Researcher: What is the target, and where does the binder sit?

Modeller: It is bS6, a small ribosomal subunit protein from Candidatus Roizmanbacteria. The binder, a nanobody, sits against its beta strands and an adjoining loop. All structures and binding effects here are model predictions, with no experiment behind them.

Researcher: The target sequence is: MNVYEIAFITADDKAQEQKIVEDIITQHKGKVTQKNDWGERQFVYRMAHLSKGYYYIWNFTIEPDQLFELKKRLNITEQVVRYLILKVD

The starting nanobody, numbered sequentially rather than by an antibody scheme, is: QVQLVESGGGLVQAGDSLRLSCAASGRTSSLINMAWFRQAPGKEREFVAAILPQLGLAYYADSVRGRFTISKDNAKNTVNLRMNSLKSEDTAIYYCAASTRFPDDDPTRPSLYNYWGQGTQVTVSS

In silico complex, binder last:
């Protein structure tokens, strides 16, 4: 298990969208360990035809060999406008 | 490694505009956060602006908000600082900085930034 940080952006501030992301992580045998909300922010560039979105910065653990499949699943998830995953240390 | 090279500094008059550019080279795919800092003679290095290009966010020091704009030029792979309505107090060496981490609590701290350029002088005469 490695520790990762994900920033993800949604169009709306709904519990369903956060649950979708958490369920995807869990389906790949990961576990969300910390959730931080940065709230609504204005984009400096348009993304998905939006000018603003809701930012969530979570820590999670997952086996490295699951990370590629996790990213593939996130890439097709409509509710996620954009995401970025960084390895913690 | 990552190398940062600033350009665009110079001598201008108060009220003028100036554009600084920061070109990043090397293993740049790990860069998350890029920023401009400045240091005037006899003062500590201070935060000017930061951008998280992949997340579409920008941050500004209060002293420059509304006058300066940070942006990413994807075609040239540069981060730019457009400085409008320049004042004599903007006179400083401007440094480009970059980080491989999300800002934990504050993008304005120099310790967040792993890579630094050599700086470019901006002088604003009255």
């Amino acid at each position: 298990m490695n520790v990762y940080e994900i920033a993800f952006i949604t169009a709306d501030d709904k519990a369903q969208e956060q649950k979708i992301v958490e369920d995807i992580i869990t389906q790949h045998k990961g576990k969300v360990t910390q959730k931080n909300d940065w709230g609504e922010r204005q984009f400096v560039y348009r993304m998905a035809h939006l000018s603003k979105g809701y930012y969530y910065i979570w820590n999670f653990t997952i086996e490295p060999d699951q990370l590629f499949e996790l990213k593939k699943r996130l890439n097709i998830t409509e509710q996620v406008v954009r995401y970025l995953i960084l390895k913690v240390d | 490694q990552v190398q940062l090279v600033e350009s665009g500094g110079g001598l201008v008059q108060a009220g003028d505009s100036l554009r600084l550019s920061c070109a990043a080279s090397g293993r740049t795919s790990s860069l998350i956060n890029m920023a401009w800092f400045r240091q005037a003679p006899g003062k500590e290095r201070e935060f000017v602006a930061a951008i998280l290009p992949q997340l579409g966010l920008a941050y500004y020091a209060d002293s420059v908000r509304g006058r300066f704009t940070i942006s990413k030029d994807n075609a040239k792979n540069t981060v730019n600082l457009r400085m409008n309505s320049l004042k004599s107090e903007d006179t400083a060496i401007y440094y480009c900085a970059a980080s491989t981490r999300f800002p934990d609590d504050d993008p304005t701290r120099p310790s967040l930034y792993n890579y630094w350029g050599q700086g470019t002088q901006v002088t604003v005469s009255s």

What happens with the nanobody mutations glutamine 54 to tryptophan and aspartate 105 to lysine?

Modeller: Gln54, in CDR2, packs against target Leu84, and its backbone hydrogen-bonds to target Arg82. Asp105, in CDR3, has no stable contact. Predicted binding is improved, and this mutant becomes the working design. Trp54 keeps those contacts, lies against Arg82, and adds hydrogen bonds to target Tyr45 and the Tyr83 backbone. Lys105 stays free, so the broad indole ring is the likelier cause, though neither mutation appears alone.

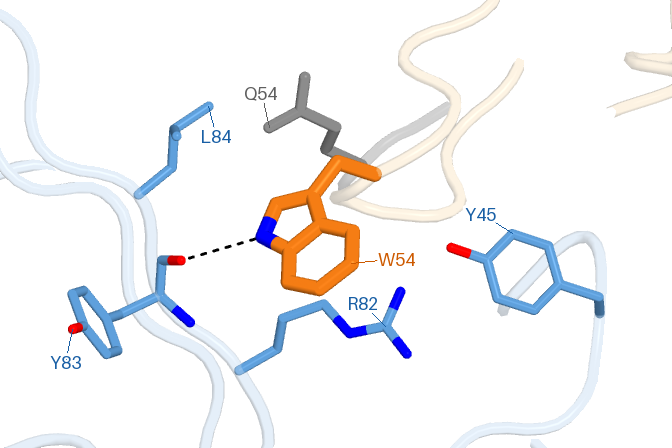
Glutamine 54 to tryptophan, with the old side chain gray, the new one orange, and target Tyr45, Arg82, Tyr83 and Leu84 blue. Throughout, dashed lines are the polar contacts of just the one model drawn; some don't hold up in repeat predictions, and the text doesn't count them.

Researcher: Proline 103 to glutamate, with aspartate 104 to serine?

Modeller: In CDR3, Pro103 rests on target Trp38, which Asp104 only grazes. The predicted effect is negative. Glu103 hardly reaches Trp38, and Ser104 just brushes it and target Asn36. A carboxylate is probably a poor substitute for proline against an aromatic ring.

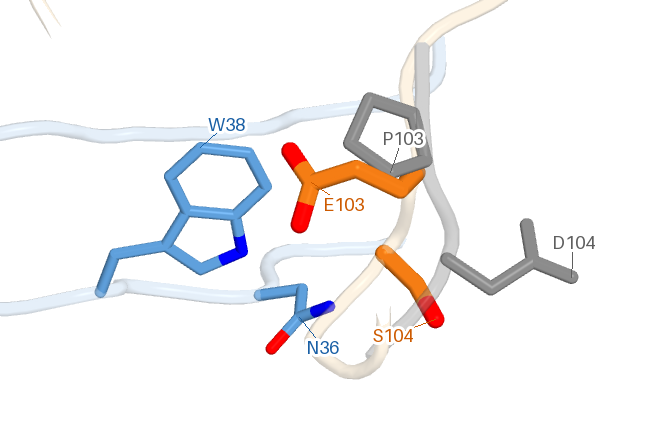
Proline 103 to glutamate and aspartate 104 to serine, beside target Asn36 and Trp38.

Researcher: How about proline 53 to leucine and aspartate 104 to asparagine?

Modeller: The backbone of Pro53, in CDR2, hydrogen-bonds to target Tyr45, while Asp104 skims Trp38. Predicted binding is greatly reduced. Asn104 bonds to target Glu5, but Leu53 loses contact, binder Trp54 loses its Tyr45 and Tyr83 bonds, and binder Ile32 leaves target Leu84. Proline's rigidity may be what shapes CDR2.

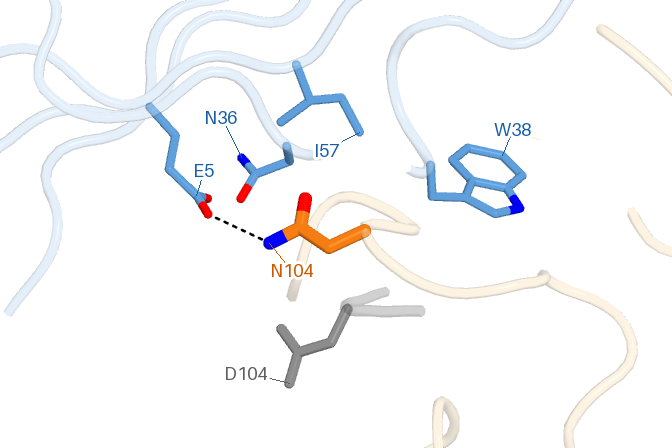
Aspartate 104 to asparagine, with target Glu5, Asn36, Trp38 and Ile57.

Researcher: And proline 53 to leucine with tryptophan 54 to glutamate?

Modeller: Both original residues bond to target Tyr45, and Trp54 also engages Arg82, Tyr83 and Leu84. The predicted effect is strongly negative. Leu53 keeps the Tyr45 bond, but Glu54 retains only the backbone bond to Arg82, and binder Ile32 leaves Leu84. An opposite charge near the arginine seems not to replace the ring, although Leu53 may share the blame.

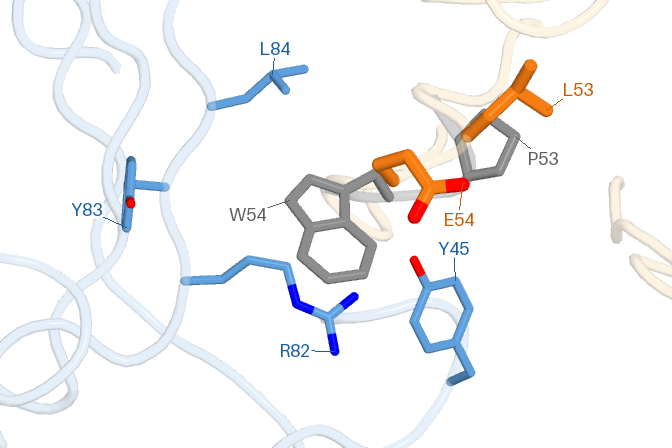
Proline 53 to leucine and tryptophan 54 to glutamate, near target Tyr45, Arg82, Tyr83 and Leu84.

Researcher: What does leucine 52 to tyrosine do?

Modeller: Leu52, in CDR2, leans on target Trp38. The mutation reduces predicted binding. Tyr52 makes no lasting contact, perhaps because its longer, stiffer side chain cannot settle where leucine does.

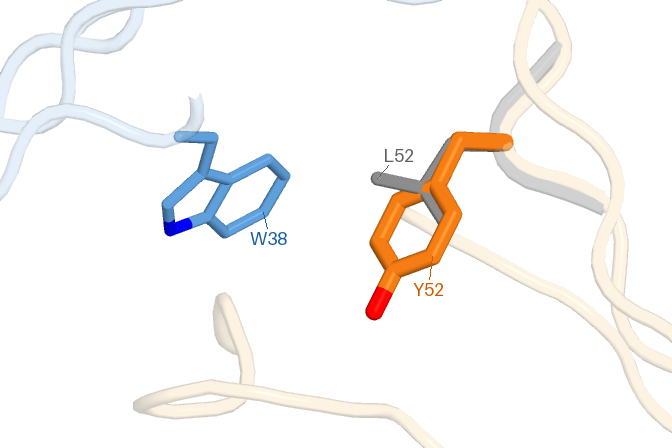
Leucine 52 to tyrosine, beside target Trp38.

Researcher: Suppose proline 53 to leucine comes with aspartate 106 to glycine.

Modeller: Pro53 has its backbone bond to target Tyr45, and Asp106, in CDR3, has no steady partner. Predicted binding is sharply reduced, and the nanobody cannot be placed with confidence, leaving no contacts to interpret. Leu53 recurs in these heavy losses, which casts suspicion on it without isolating it.

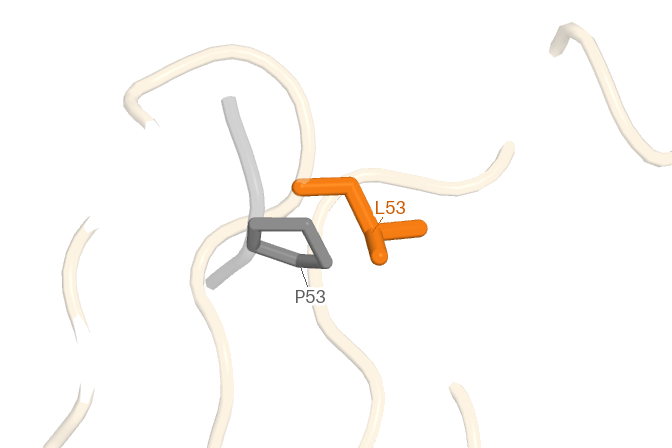
Proline 53 to leucine, with no target residue near enough to be drawn.

Researcher: Tryptophan 54 to glycine, plus proline 103 to tyrosine?

Modeller: Trp54 covers target Arg82 and Leu84, and Pro103 sits on target Trp38. There is a large negative predicted effect. Gly54 keeps only the backbone bond to Arg82, Tyr103 scarcely meets Trp38, and binder Ile32 leaves Leu84. Binder Leu55 and Phe102 pick up Leu84 and Trp38 respectively, apparently too little to offset the lost packing.

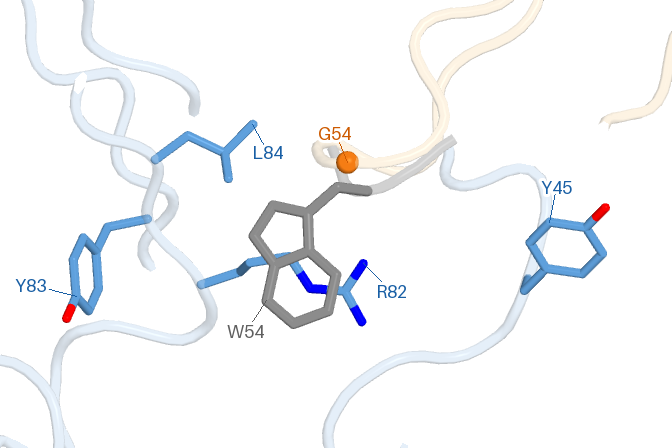
Tryptophan 54 to glycine, with target Tyr45, Arg82, Tyr83 and Leu84.

Researcher: What about isoleucine 51 to arginine?

Modeller: Ile51, in CDR2, only brushes target Val44. Predicted binding is much reduced. Arg51 grazes Val44 and Tyr45, while its neighbours rearrange. Binder Trp54 and Leu55 gain packing, but Trp54 loses its Tyr45 and Tyr83 bonds, and Ile32 leaves target Leu84. Isoleucine probably supports the loop from within, a job ill suited to a long, charged side chain.

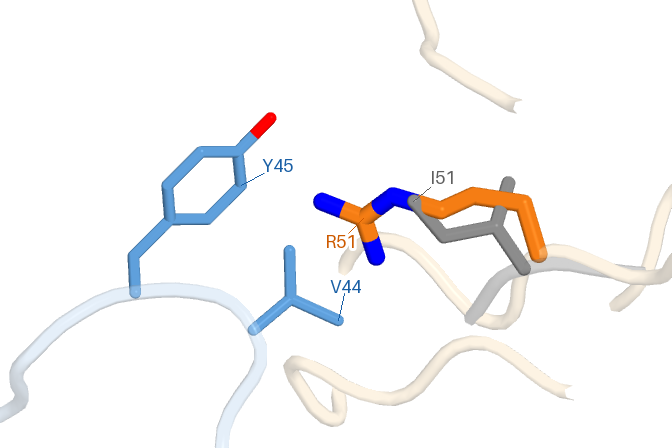
Isoleucine 51 to arginine, near target Val44 and Tyr45.

Researcher: Arginine 101 to phenylalanine, together with proline 103 to valine?

Modeller: Arg101, in CDR3, skims target Leu86, and Pro103 lies against target Trp38. The predicted effect is heavily negative. Phe101 gets no better hold on Leu86, and Val103 hardly touches Trp38. Valine is nonpolar too, so proline's particular shape may matter, though either mutation could be responsible.

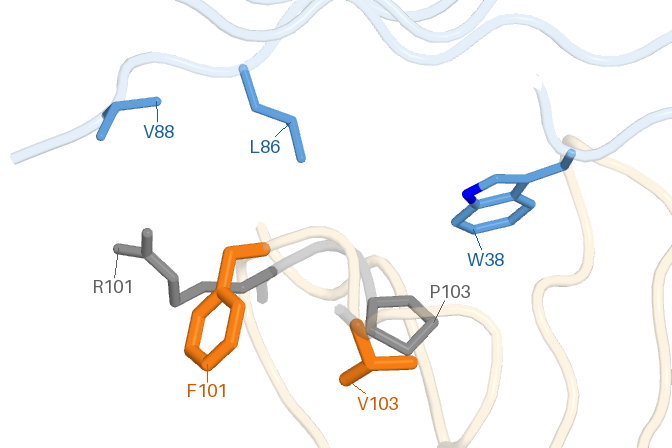
Arginine 101 to phenylalanine and proline 103 to valine, with target Trp38, Leu86 and Val88.

Researcher: How does phenylalanine 102 to isoleucine fare?

Modeller: Phe102, in CDR3, packs against target Glu5, Ala7, Leu84 and Leu86. Predicted binding is improved, making this the working design. Ile102 trades Ala7 for Trp38 and keeps the rest, while binder Leu55 reaches Leu84. The smaller, branched side chain probably lets both loops fit the sheet more snugly.

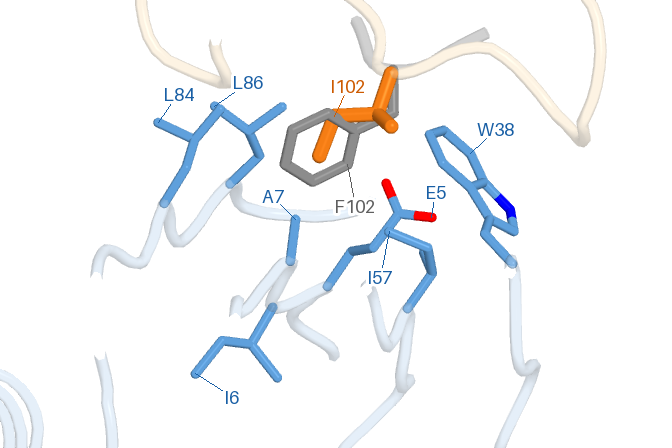
Phenylalanine 102 to isoleucine, among target Glu5, Ala7, Trp38, Leu84 and Leu86.

Researcher: And isoleucine 32 to methionine?

Modeller: Ile32, in CDR1, rests on target Leu84 and Leu86. Predicted binding is greatly reduced. Met32 touches both leucines and binder Leu55 gains target Tyr55, but binder Trp54 loses its Tyr83 bond. Those changes hardly explain so large a loss; flexible methionine may brace the site less well.

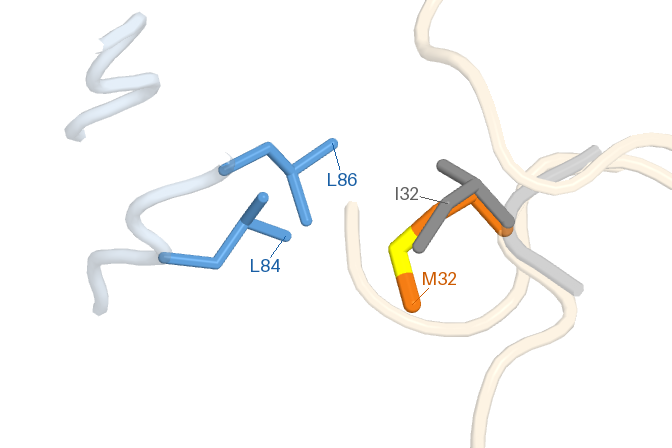
Isoleucine 32 to methionine, against target Leu84 and Leu86.

Researcher: Glycine 56 to leucine, with proline 103 to asparagine?

Modeller: Gly56, in CDR2, makes a backbone-to-backbone hydrogen bond with target Val44, and Pro103 now only grazes target Trp38. The predicted effect is negative. Leu56 keeps the bond and packs against target Phe43, Tyr45, Met47 and Arg82, while Asn103 stays marginal. Binder Ala58 and Lys105 gain packing, but Pro53 and Trp54 lose their Tyr45 bonds. Those bonds or the missing proline might account for the loss.

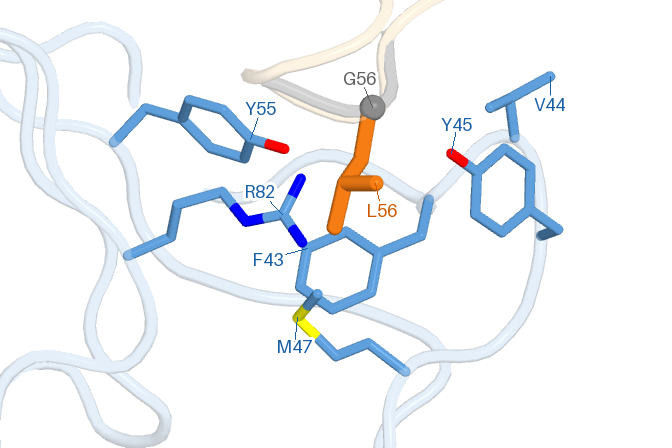
Glycine 56 to leucine, with target Phe43, Val44, Tyr45, Met47, Tyr55 and Arg82.

Researcher: What of isoleucine 32 to leucine and leucine 55 to arginine?

Modeller: Ile32 covers target Leu84 and Leu86. Leu55, in CDR2, packs against target Ala7 and Leu84, with its backbone bonded to target Tyr55. Predicted binding is severely reduced, and no reliable binding arrangement emerges. Burying a charge on this nonpolar patch is plausibly costly, but the change at 32 could contribute.

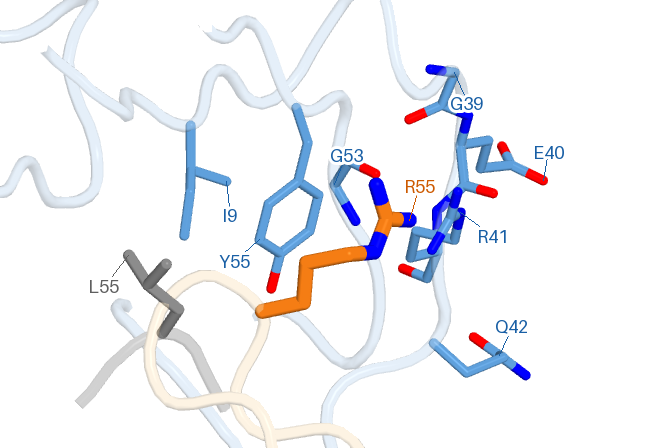
Leucine 55 to arginine, laid onto the earlier design's pose, near target Ile9, Arg41, Gln42 and Tyr55.

Researcher: Glycine 56 to leucine, paired with proline 107 to aspartate?

Modeller: Gly56 has its backbone bond to target Val44, and Pro107, in CDR3, has no stable contact. The predicted effect is positive, and both mutations enter the working design. Leu56 keeps the bond and nestles against target Phe43, Met47 and Arg82. Asp107 stays free, but binder Asp106 forms a salt bridge with target Arg41, and Lys105 packs on Trp38, despite sitting near Arg41's like charge. The Tyr45 bonds vanish here too, so losing Pro103 looks the likelier trouble in the earlier Leu56 mutant. The gain could come from leucine's packing, a reshaped CDR3, or both.

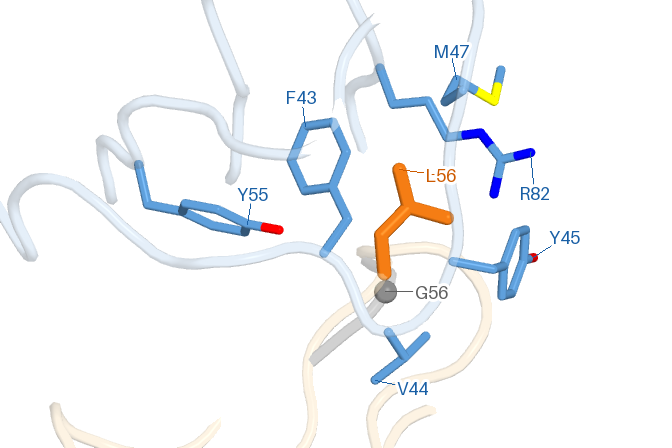
Glycine 56 to leucine, among target Phe43, Val44, Tyr45, Met47, Tyr55 and Arg82.

Researcher: Leucine 56 to phenylalanine and alanine 58 to tyrosine?

Modeller: Leu56 sits against target Phe43, Met47 and Arg82, and Ala58, also in CDR2, against Val44. Predicted binding is strongly reduced. Phe56 keeps leucine's partners, Tyr58 adds Phe43, and binder Ile51 meets Val44. However, binder Ile32 leaves target Leu86 and Pro103 loses its packing on Trp38. The added bulk may lever the nanobody off the sheet.

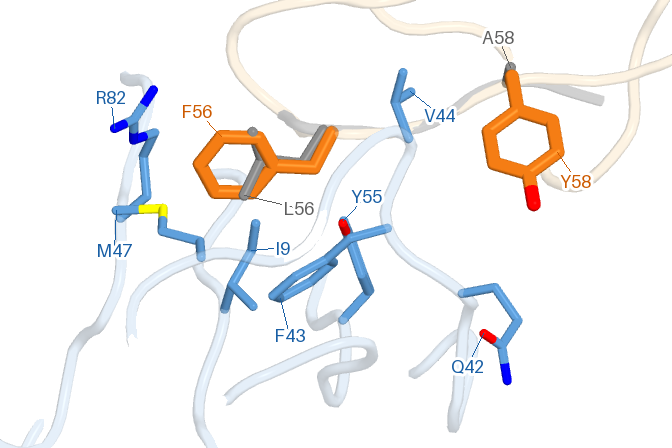
Leucine 56 to phenylalanine and alanine 58 to tyrosine, near target Phe43, Val44, Met47 and Arg82.

Researcher: What does arginine 101 to methionine do?

Modeller: Arg101 just brushes target Leu86. Predicted binding is essentially unchanged, and the working design stands. Met101 is equally peripheral, so the charge seems dispensable. The earlier loss with Phe101 may reflect its ring or the accompanying Val103.

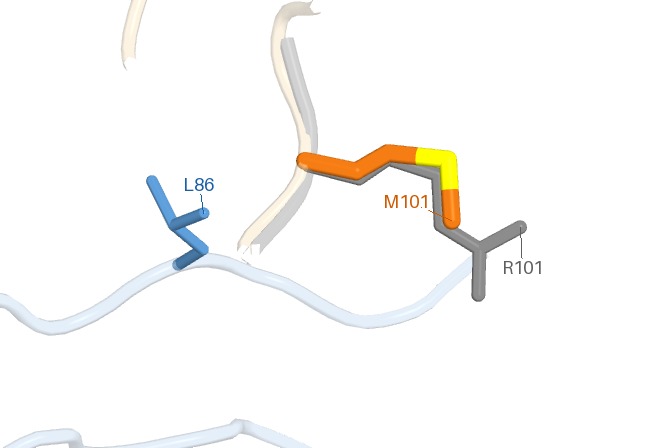
Arginine 101 to methionine, beside target Leu86.

Researcher: And aspartate 104 to serine alone?

Modeller: Asp104 makes glancing contact with target Trp38. The predicted effect is about neutral, so the mutation is not kept. Ser104 is just as marginal, which points to Glu103 in the earlier pairing, although the background differs.

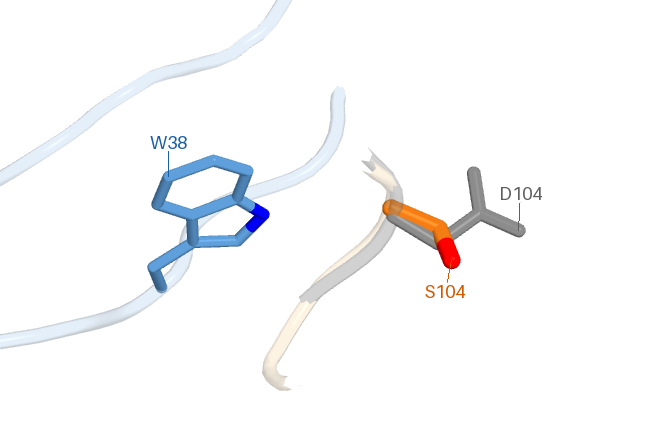
Aspartate 104 to serine, beside target Trp38.

Researcher: Which design is best overall?

Modeller: The one carrying Trp54, Leu56, Ile102, Lys105 and Asp107. Its predicted binding is greatly improved over the start, and its interface is confidently modelled. The sequence is: QVQLVESGGGLVQAGDSLRLSCAASGRTSSLINMAWFRQAPGKEREFVAAILPWLLLAYYADSVRGRFTISKDNAKNTVNLRMNSLKSEDTAIYYCAASTRIPDKDDTRPSLYNYWGQGTQVTVSS

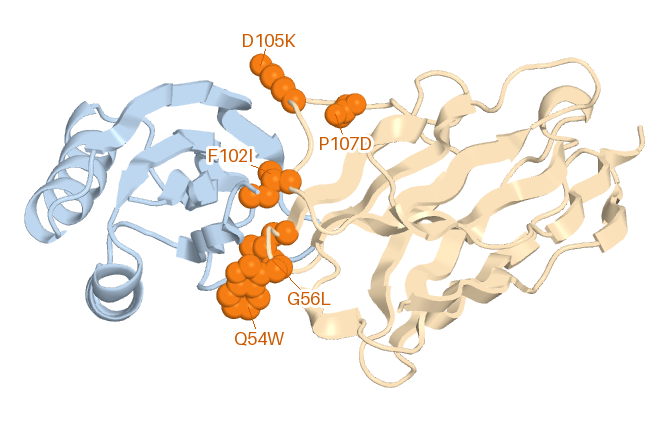
The final complex, with the target pale blue, the binder pale orange, and side chains that differ from the start as orange spheres.

Researcher: So what does this target want from a binder?

Modeller: The predictions favor closely fitted nonpolar side chains on the sheet: Ile32 and Ile102 over target Leu84 and Leu86, Leu55 at target Ala7, and Leu52, Leu57 and Pro103 by target Trp38. They favor tryptophan at 54, lying on target Arg82 and bonding to the Tyr83 backbone. At the target's loop, the preferred design has Leu56 against Phe43 and Met47, its backbone bonded to Val44, with a small residue at 58. Binder Asp106 supplies a charge partner for target Arg41.

They also favor keeping Ile51 and Pro53, probably for loop shape, while 101 and 104 tolerate some change. Avoid charge at 51 or 55, methionine at 32, tyrosine at 52, paired aromatics at 56 and 58, and replacing Trp54 or Pro103, remembering that several of these warnings rest on double mutants. Extra contacts at one edge seem worth little when they loosen the modelled hold on target Leu84, Leu86 and Trp38.